Mutating a minibinder against a bacteriophage CI repressor

The target is the bacteriophage CI repressor protein from Campylobacter sp. FOBRC14.

Target sequence: MTKKEFDDTLKRLSLSRQEFCKITGLAYSTVSNWNDEKLPLPSWVDSWLVNYERSSSYDEIKRQILKIECPKNSIILSMADTNEHIIVEKKEPKVGDKVVVMNDAQMSVKEYPAKGEIIGVVVQILKK

Starting binder sequence: SEEEADRVIDLLIDLLEAALRRGIPVFIYAALDVGGERIPEVVGGSRRQMRRFLRRLRRIRRRLRARR

Predicted complex (target, then binder):
Amino acid sequence: MTKKEFDDTLKRLSLSRQEFCKITGLAYSTVSNWNDEKLPLPSWVDSWLVNYERSSSYDEIKRQILKIECPKNSIILSMADTNEHIIVEKKEPKVGDKVVVMNDAQMSVKEYPAKGEIIGVVVQILKK
Amino acid sequence: SEEEADRVIDLLIDLLEAALRRGIPVFIYAALDVGGERIPEVVGGSRRQMRRFLRRLRRIRRRLRARR
């Protein structure tokens, strides 16, 4: 990871160098002295920033889910690449029901009857 | 109730087993009230996280069924 990539990544994550130093325990001067020629960034920094970003995404999903009243006998599913939360129950599907189906490498919502492994019945769909 | 919790735990186990078999990452939240224990938190993404959560759910299910 180059020094420019590091600074650009901090901006994208709305994270200052001061906050990065506070969280990681590094001295501000240590971070300021990194340069691509003689003092390149440690290899763990890239992995750390990736994990920091993932943790922030989990917190956002959790905040959205906690606003939803989950019915009895159901769960909330959220996929990061969709704009929906779905509420799913374990029950026998009827023709016309929306169901969560797993095929090879894909999970999707389809109308019953549907091909693939049926996980449960969708009882509610909520926009993110 | 313990019956409702058992059904939700079975749903979660089925989902995680299917997702792991197929290599599909999922983000899951369920609110369980089993003897004052709140489980699970949001679970997402990695095969390791899903396996860890699956093992925890199986332990909880064993405890619930042992009380009957």

Every structure and binding outcome here is a prediction, with no experimental measurement behind it.

What happens if the binder takes Arg22 to Lys in its first helix and Ile28 to Leu in its first strand?

Prediction: The pair comes out about level with the starting design, which remains the template, the best design so far. The start has no reliable placement on the target, so there are no earlier contacts to compare. Lys22 forms a salt bridge with target Glu117 and a hydrogen bond to the backbone of target Met102, while Leu28 rests against target Leu77, all without a clear benefit.

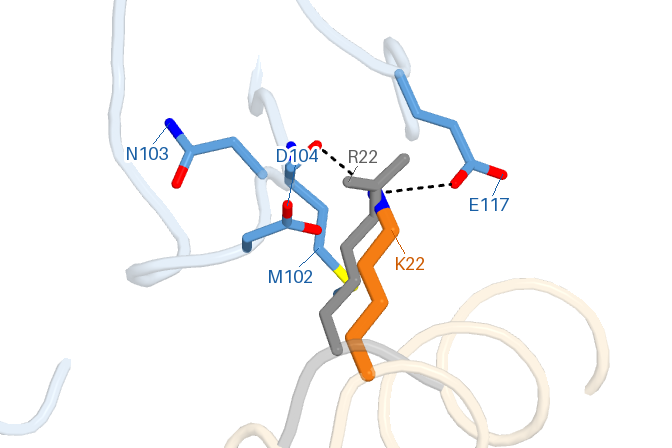
Arg22 to Lys near target Met102, Asp104 and Glu117, with the old side chain gray, the new one orange and target residues blue. Each close-up shows one of several predicted models, with close polar atoms joined by dashes; the text counts only contacts that most of the models share.

How does Gly45 to Val, in a binder loop, fare?

Prediction: It is computed to be roughly neutral and is not kept. The branched side chain only grazes target Trp48, probably burying too little surface to matter.

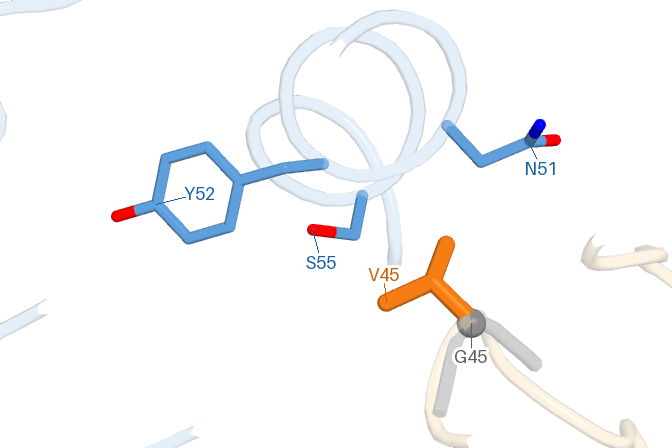
Gly45 to Val near target Asn51, Tyr52 and Ser55, with the old binder overlaid on the new pose.

What about Glu4 to Gln and Arg21 to His in the first helix, with Ile28 to Val in the first strand?

Prediction: The computed outcome hardly moves, and the template stands. Gln4 lies against target Lys72 and Asn73, but His21 finds no lasting partner, and Val28 merely skims target Ile75, Ile76 and Leu77.

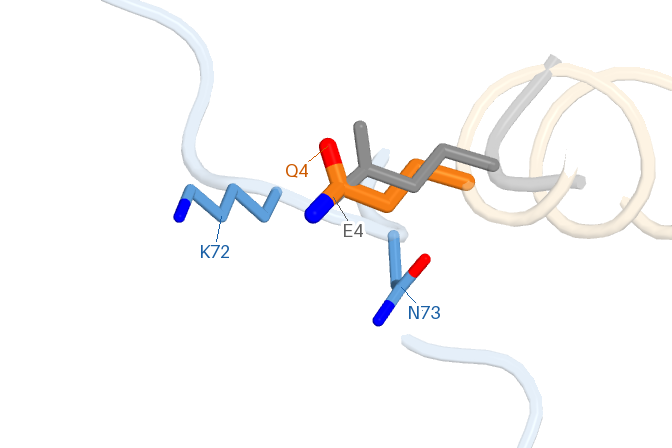
Glu4 to Gln beside target Lys72 and Asn73.

Suppose Ala5 to Val in the first helix joins Tyr29 to Ile and Ala31 to Asn in the first strand. What follows?

Prediction: The design comes out ahead, and all three mutations enter the template. The binder now has a defined placement. Ile29 presses on target Ile65 and pairs its backbone with target Ile76. Asn31 meets target Lys72 and forms backbone hydrogen bonds with target Asn73 and Ser74, while Val5 brushes that same Asn73.

This is the pattern of one strand pairing with another. Isoleucine favors an extended backbone and suits a nonpolar neighbor, which may encourage the pairing, but no single mutation can be given the credit.

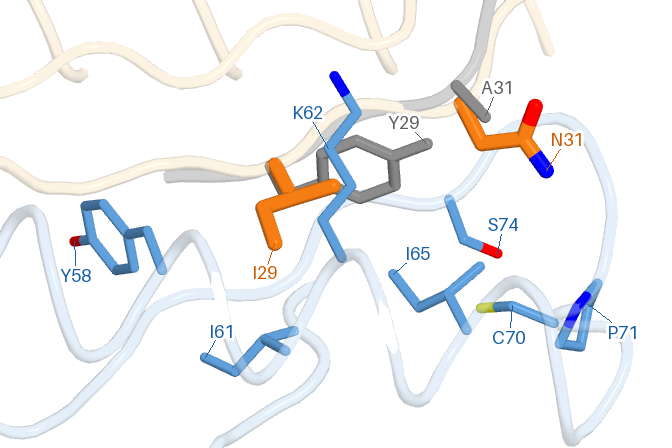
Tyr29 to Ile and Ala31 to Asn among target Ile61, Ile65, Cys70, Pro71 and Ser74.

What comes of Ala19 to Thr in the first helix, Ile29 to Val in the first strand and Gly45 to Ala in a loop?

Prediction: The set is computed to be unfavorable and is dropped. In the template, Ala19 sits against target Met102 and Ile29 against target Ile65, while Gly45 has no regular partner. The variant cannot be placed reliably. A polar hydroxyl beside methionine or a shorter side chain on the strand could each disturb nonpolar packing.

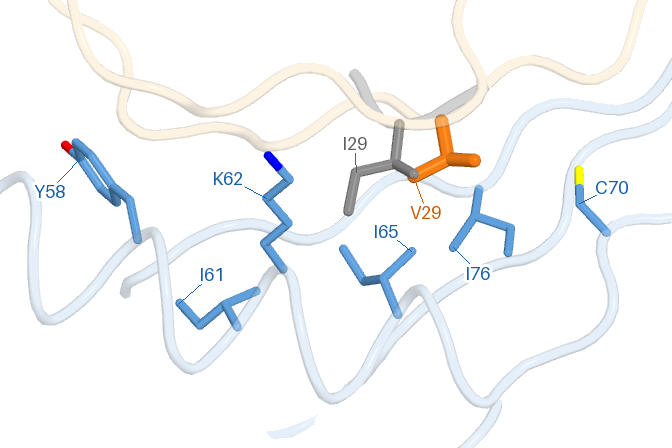
Ile29 to Val near target Ile61, Ile65, Cys70 and Ile76.

How does the first helix respond to Asp10 to Glu with Leu15 to Phe?

Prediction: This variant comes out behind the template. Asp10 had leaned on target Lys90, and Leu15 had nestled among target Leu77, Met102 and Ile119, but now no dependable binding mode emerges. Glutamate keeps the negative charge, so the bulkier ring is the likelier suspect, though this round cannot separate them.

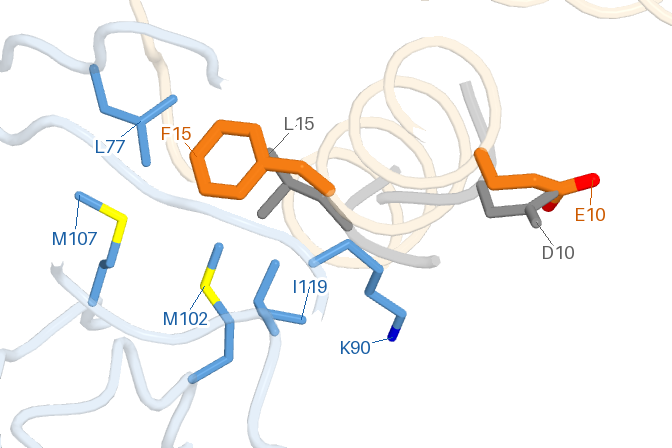
Leu15 to Phe and Asp10 to Glu with target Leu77, Lys90, Met102 and Ile119.

What does Ser1 to Tyr do at the binder's amino terminus?

Prediction: It is computed to be unfavorable and is set aside. Serine makes only glancing contact with target Asn73, yet with tyrosine the whole placement becomes uncertain. So slight a contact does not explain the result.

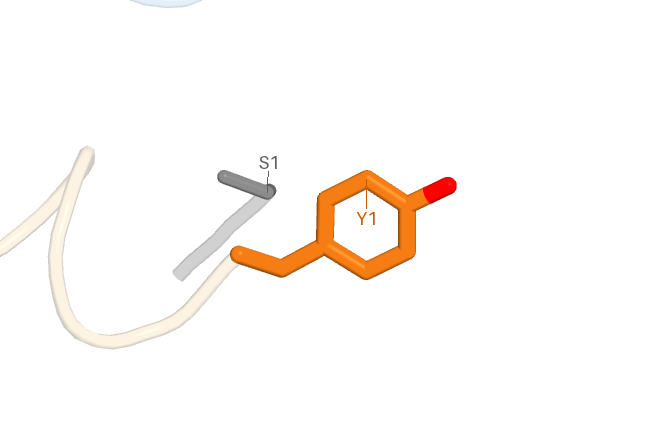
Ser1 to Tyr, with no target residue near enough to draw.

And Leu15 to Phe alone, in the first helix?

Prediction: It comes out behind, so leucine stays. This one mutation is enough to unsettle the modelled complex. Both side chains are hydrophobic, which suggests a problem of shape: the space among target Leu77, Met102 and Ile119 may accept leucine but not a broad, rigid ring.

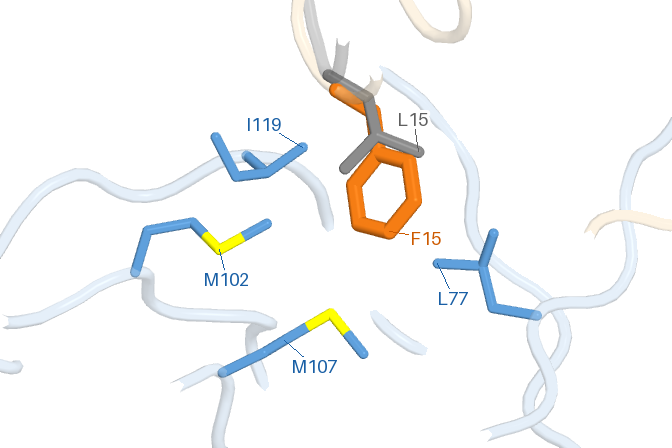
Leu15 to Phe among target Leu77, Met102, Met107 and Ile119.

What if Leu12 to Phe in the first helix accompanies Phe27 to Gly in the first strand?

Prediction: The pair is computed to be unfavorable and is discarded. Leu12 had rested on target Ile75, and Phe27 had lightly touched target Asn51, Tyr58 and the strand from Ile76 to Ser78. The variant has no settled position. Crowding at position 12 or a more flexible backbone at position 27 could be responsible.

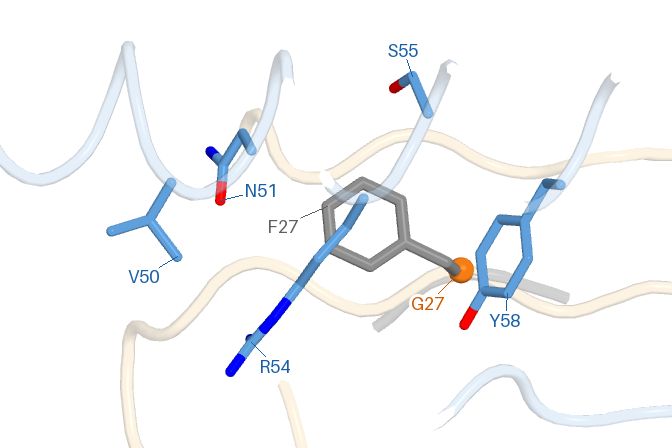
Phe27 to Gly near target Asn51, Arg54 and Tyr58, with the variant overlaid on the earlier pose.

Where do Arg22 to His in the first helix and Phe27 to Pro in the first strand leave the design?

Prediction: About even with the template, which is retained. His22 keeps arginine's contact with target Met102 and replaces the salt bridge to target Glu117 with a hydrogen bond. Pro27 trades several faint contacts for packing against target Ile61, while binder Glu4 loses its hold on target Asn73. Both positions seem to tolerate a substitute that still offers a suitable contact.

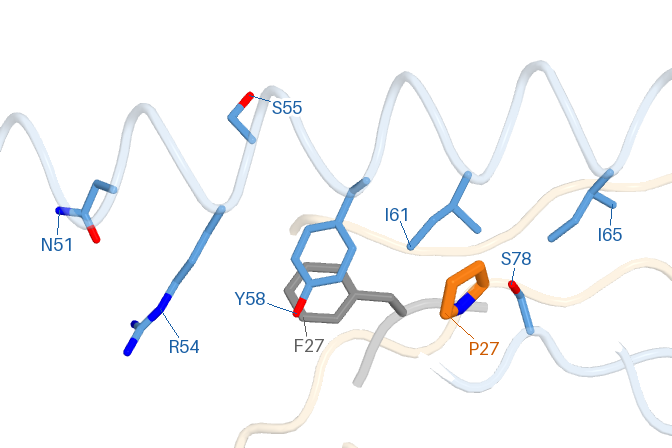
Phe27 to Pro near target Tyr58, Ile61, Ile65 and Ser78.

What is the effect of two loop mutations, Gly44 to Asn and Ser46 to Glu?

Prediction: Together they come out ahead and are carried forward. Neither old residue engaged the target consistently. Now Asn44 grazes target Arg54 and Tyr58, and Glu46 just reaches the same arginine. An acid near a positive charge may help, but no salt bridge appears, and such faint contacts explain the gain only in part.

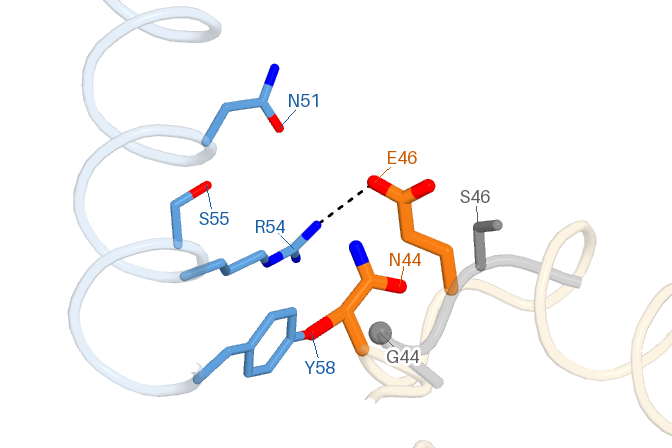
Gly44 to Asn and Ser46 to Glu beside target Asn51, Arg54, Ser55 and Tyr58.

How do Arg7 to Gln and Arg22 to Lys, both in the first helix, compare with this template?

Prediction: They are computed to be unfavorable and are not adopted. Gln7 sits more closely on target Lys90 than arginine did. Lys22, however, gives up target Met102 and the Glu117 salt bridge for contact with target Ala105. Elsewhere, binder Asp10 loses target Lys90 and binder Leu11 loses target Val88 and Glu89, while new contacts form with target Met107 and Ala80. Lysine did reach Glu117 in the first round, so the cost may reflect a shifted interface more than a limit of lysine itself.

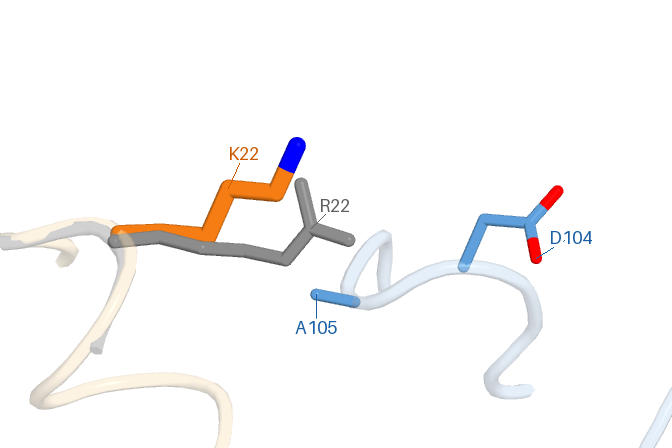
Arg22 to Lys near target Asp104 and Ala105, with the old binder overlaid on the new pose.

What about Arg22 to Ser in the first helix with Ala30 to Lys in the first strand?

Prediction: The combination comes out behind, leaving the template unchanged. Lys30 firms up alanine's slight contact with target Ser74 and Ile75 and hydrogen-bonds to the target backbone at Pro71, Lys72 and Ser74. Ser22 still meets target Met102 but loses the link to target Glu117, and packing shifts elsewhere. Histidine kept that link and was tolerated, which hints that it matters, although no round isolates position 22.

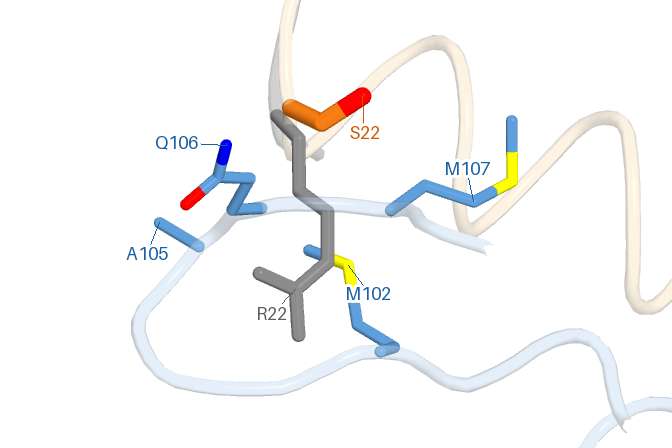
Arg22 to Ser near target Met102, Ala105, Gln106 and Met107, with the old binder overlaid on the new pose.

What results from Ala18 to His in the first helix and Glu46 to Lys in the loop?

Prediction: The pair is computed to be strongly unfavorable and is rejected. No trustworthy arrangement of the complex remains. Ala18 had fitted against target Met102, where histidine may lack room, and Lys46 puts a positive charge where glutamate approached target Arg54. Crowding, repulsion or both could contribute.

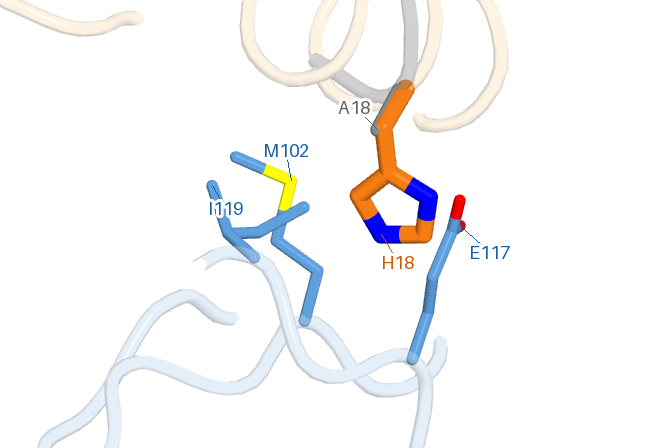
Ala18 to His near target Met102, Glu117 and Ile119, with the variant overlaid on the earlier pose.

How does the binder fare with Val8 to Met and Leu15 to Phe in the first helix, plus Glu46 to Asn in the loop?

Prediction: It comes out far behind, and none of these is kept. The template has Val8 against target Asn73, Leu15 against target Leu77 and Ile119, and Glu46 near target Arg54, whereas the variant's placement is unclear. Phe15 was unfavorable alone on an earlier template, and the longer methionine and lost negative charge may add to the cost.

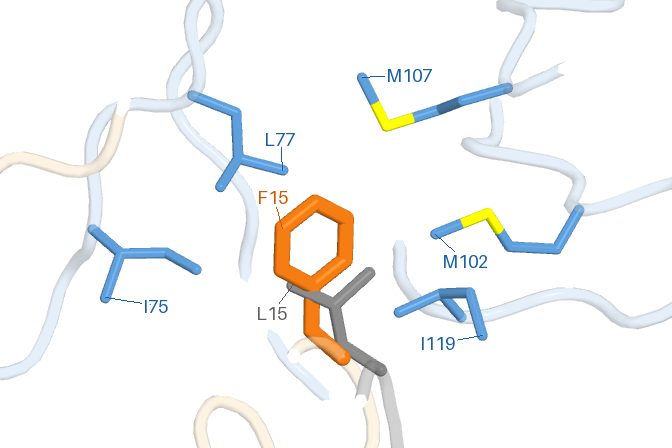
Leu15 to Phe with target Ile75, Leu77, Met102, Met107 and Ile119.

Take Leu11 to Tyr and Arg21 to Gln in the first helix, with Val26 to Thr in the following loop. What changes?

Prediction: The trio is computed to be very unfavorable, so the template holds. Leu11 had filled a target site formed by Ile75, Val88, Glu89, Lys90 and Ile119. Arg21 had made a salt bridge with target Glu117, and Val26 had covered target Met107. The variant finds no convincing fit, plausibly because it removes a charge pair while bringing hydroxyl groups into nonpolar contacts.

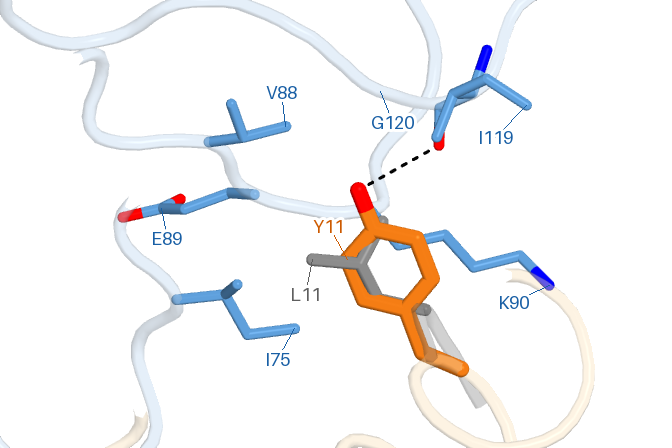
Leu11 to Tyr among target Ile75, Val88, Glu89, Lys90 and Ile119.

What happens when the first strand takes Phe27 to Gln, Ile28 to Gly and Ile29 to Asp?

Prediction: The design comes out behind by a wide margin and is dropped. In the template, Phe27 and Ile29 between them cover target Tyr58, Ile61 and Ile65, and their backbones pair with target Ser78 and Ile76. Ile28 only skims the target strand. The variant loses any clear placement, probably because polar groups suit this hydrophobic surface poorly and glycine loosens the strand.

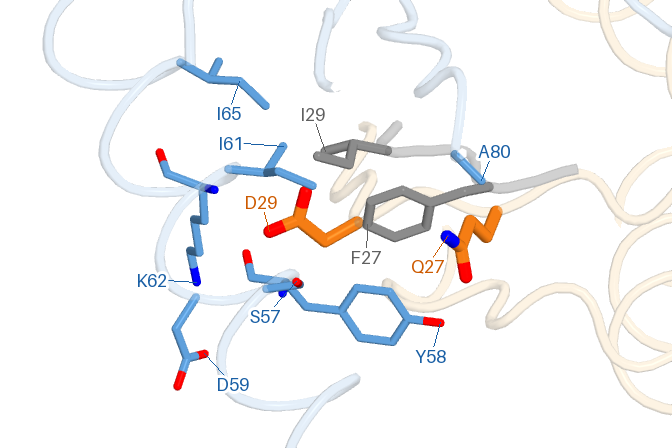
Ile29 to Asp and Phe27 to Gln near target Tyr58, Ile61, Lys62 and Ile65, with the variant overlaid on the earlier pose.

What does Pro40 to Arg do in the binder's second strand?

Prediction: It comes out far ahead and becomes the template. Neither residue makes steady contact with the target, so the effect appears indirect. Binder Phe27 gains target Ala80, Ile29 gains target Ile68, and Asp33 gains target Lys72. Meanwhile, packing is lost between Val8 and target Asn73, Leu15 and target Leu77, and Phe27 and target Ser78.

Proline lacks a backbone amide hydrogen and often distorts a sheet, so replacing it may let the binder's strands align better. The contacts alone do not account for so large a gain.

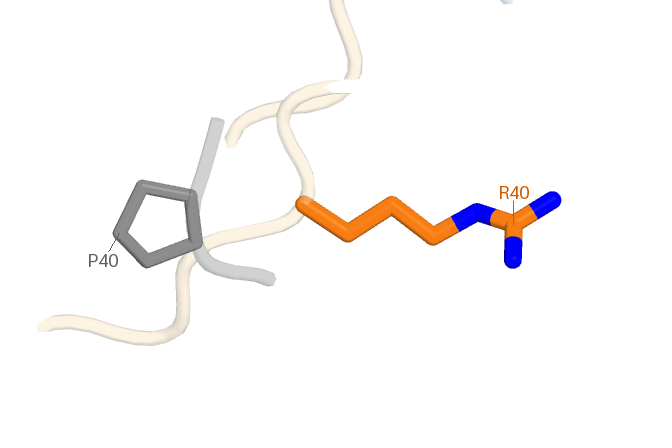
Pro40 to Arg, with the old binder overlaid on the new pose and no target residue near enough to draw.

This design is the best overall and comes out far ahead of the start in the prediction, with a confidently modelled interface. It carries Ala5 to Val, Tyr29 to Ile, Ala31 to Asn, Pro40 to Arg, Gly44 to Asn and Ser46 to Glu.

Final binder sequence: SEEEVDRVIDLLIDLLEAALRRGIPVFIIANLDVGGERIREVVNGERRQMRRFLRRLRRIRRRLRARR

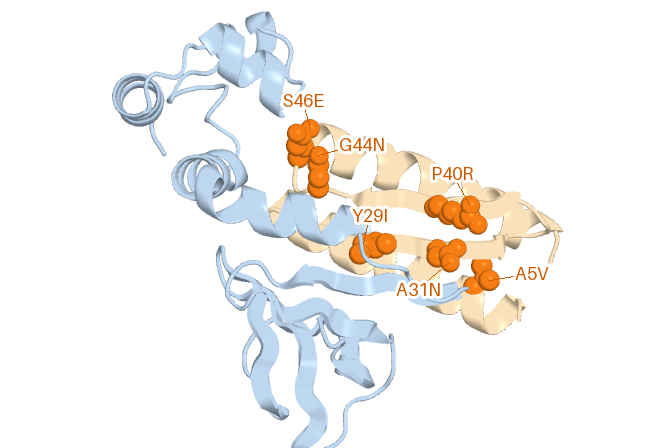
The whole final complex, with the target pale blue, the binder pale orange and side chains that differ from the start as orange spheres.

What, then, does this target want? The predictions favor a binder strand that pairs through positions 27, 29 and 31 with the target backbone from Asn73 to Ser78. Nonpolar side chains at 27 and 29 cover the target helix around Ile61 and Ile65, Asn31 hydrogen-bonds to the backbone of target Cys70, and Asp33 pairs with target Lys72.

Along the binder's first helix, they favor leucines at 11, 12 and 15 for the target patch around Ile75 and Ile119, and small residues at 18 and 19 against target Met102. Complementary charges border this patch, with Asp14 facing target Lys90, and Arg21 and Arg22 facing target Glu117. The binder loop near target Arg54 does better with Asn44 and Glu46 together.

The clearest things to avoid, each isolated by a single mutation, are phenylalanine at 15, tyrosine at 1 and proline at 40, where arginine is much preferred. With less certainty, the predictions also disfavor bulk at 11, 12 or 18, a positive charge at 46, loss of the links to target Glu117, and glycine or polar residues across positions 27 to 29.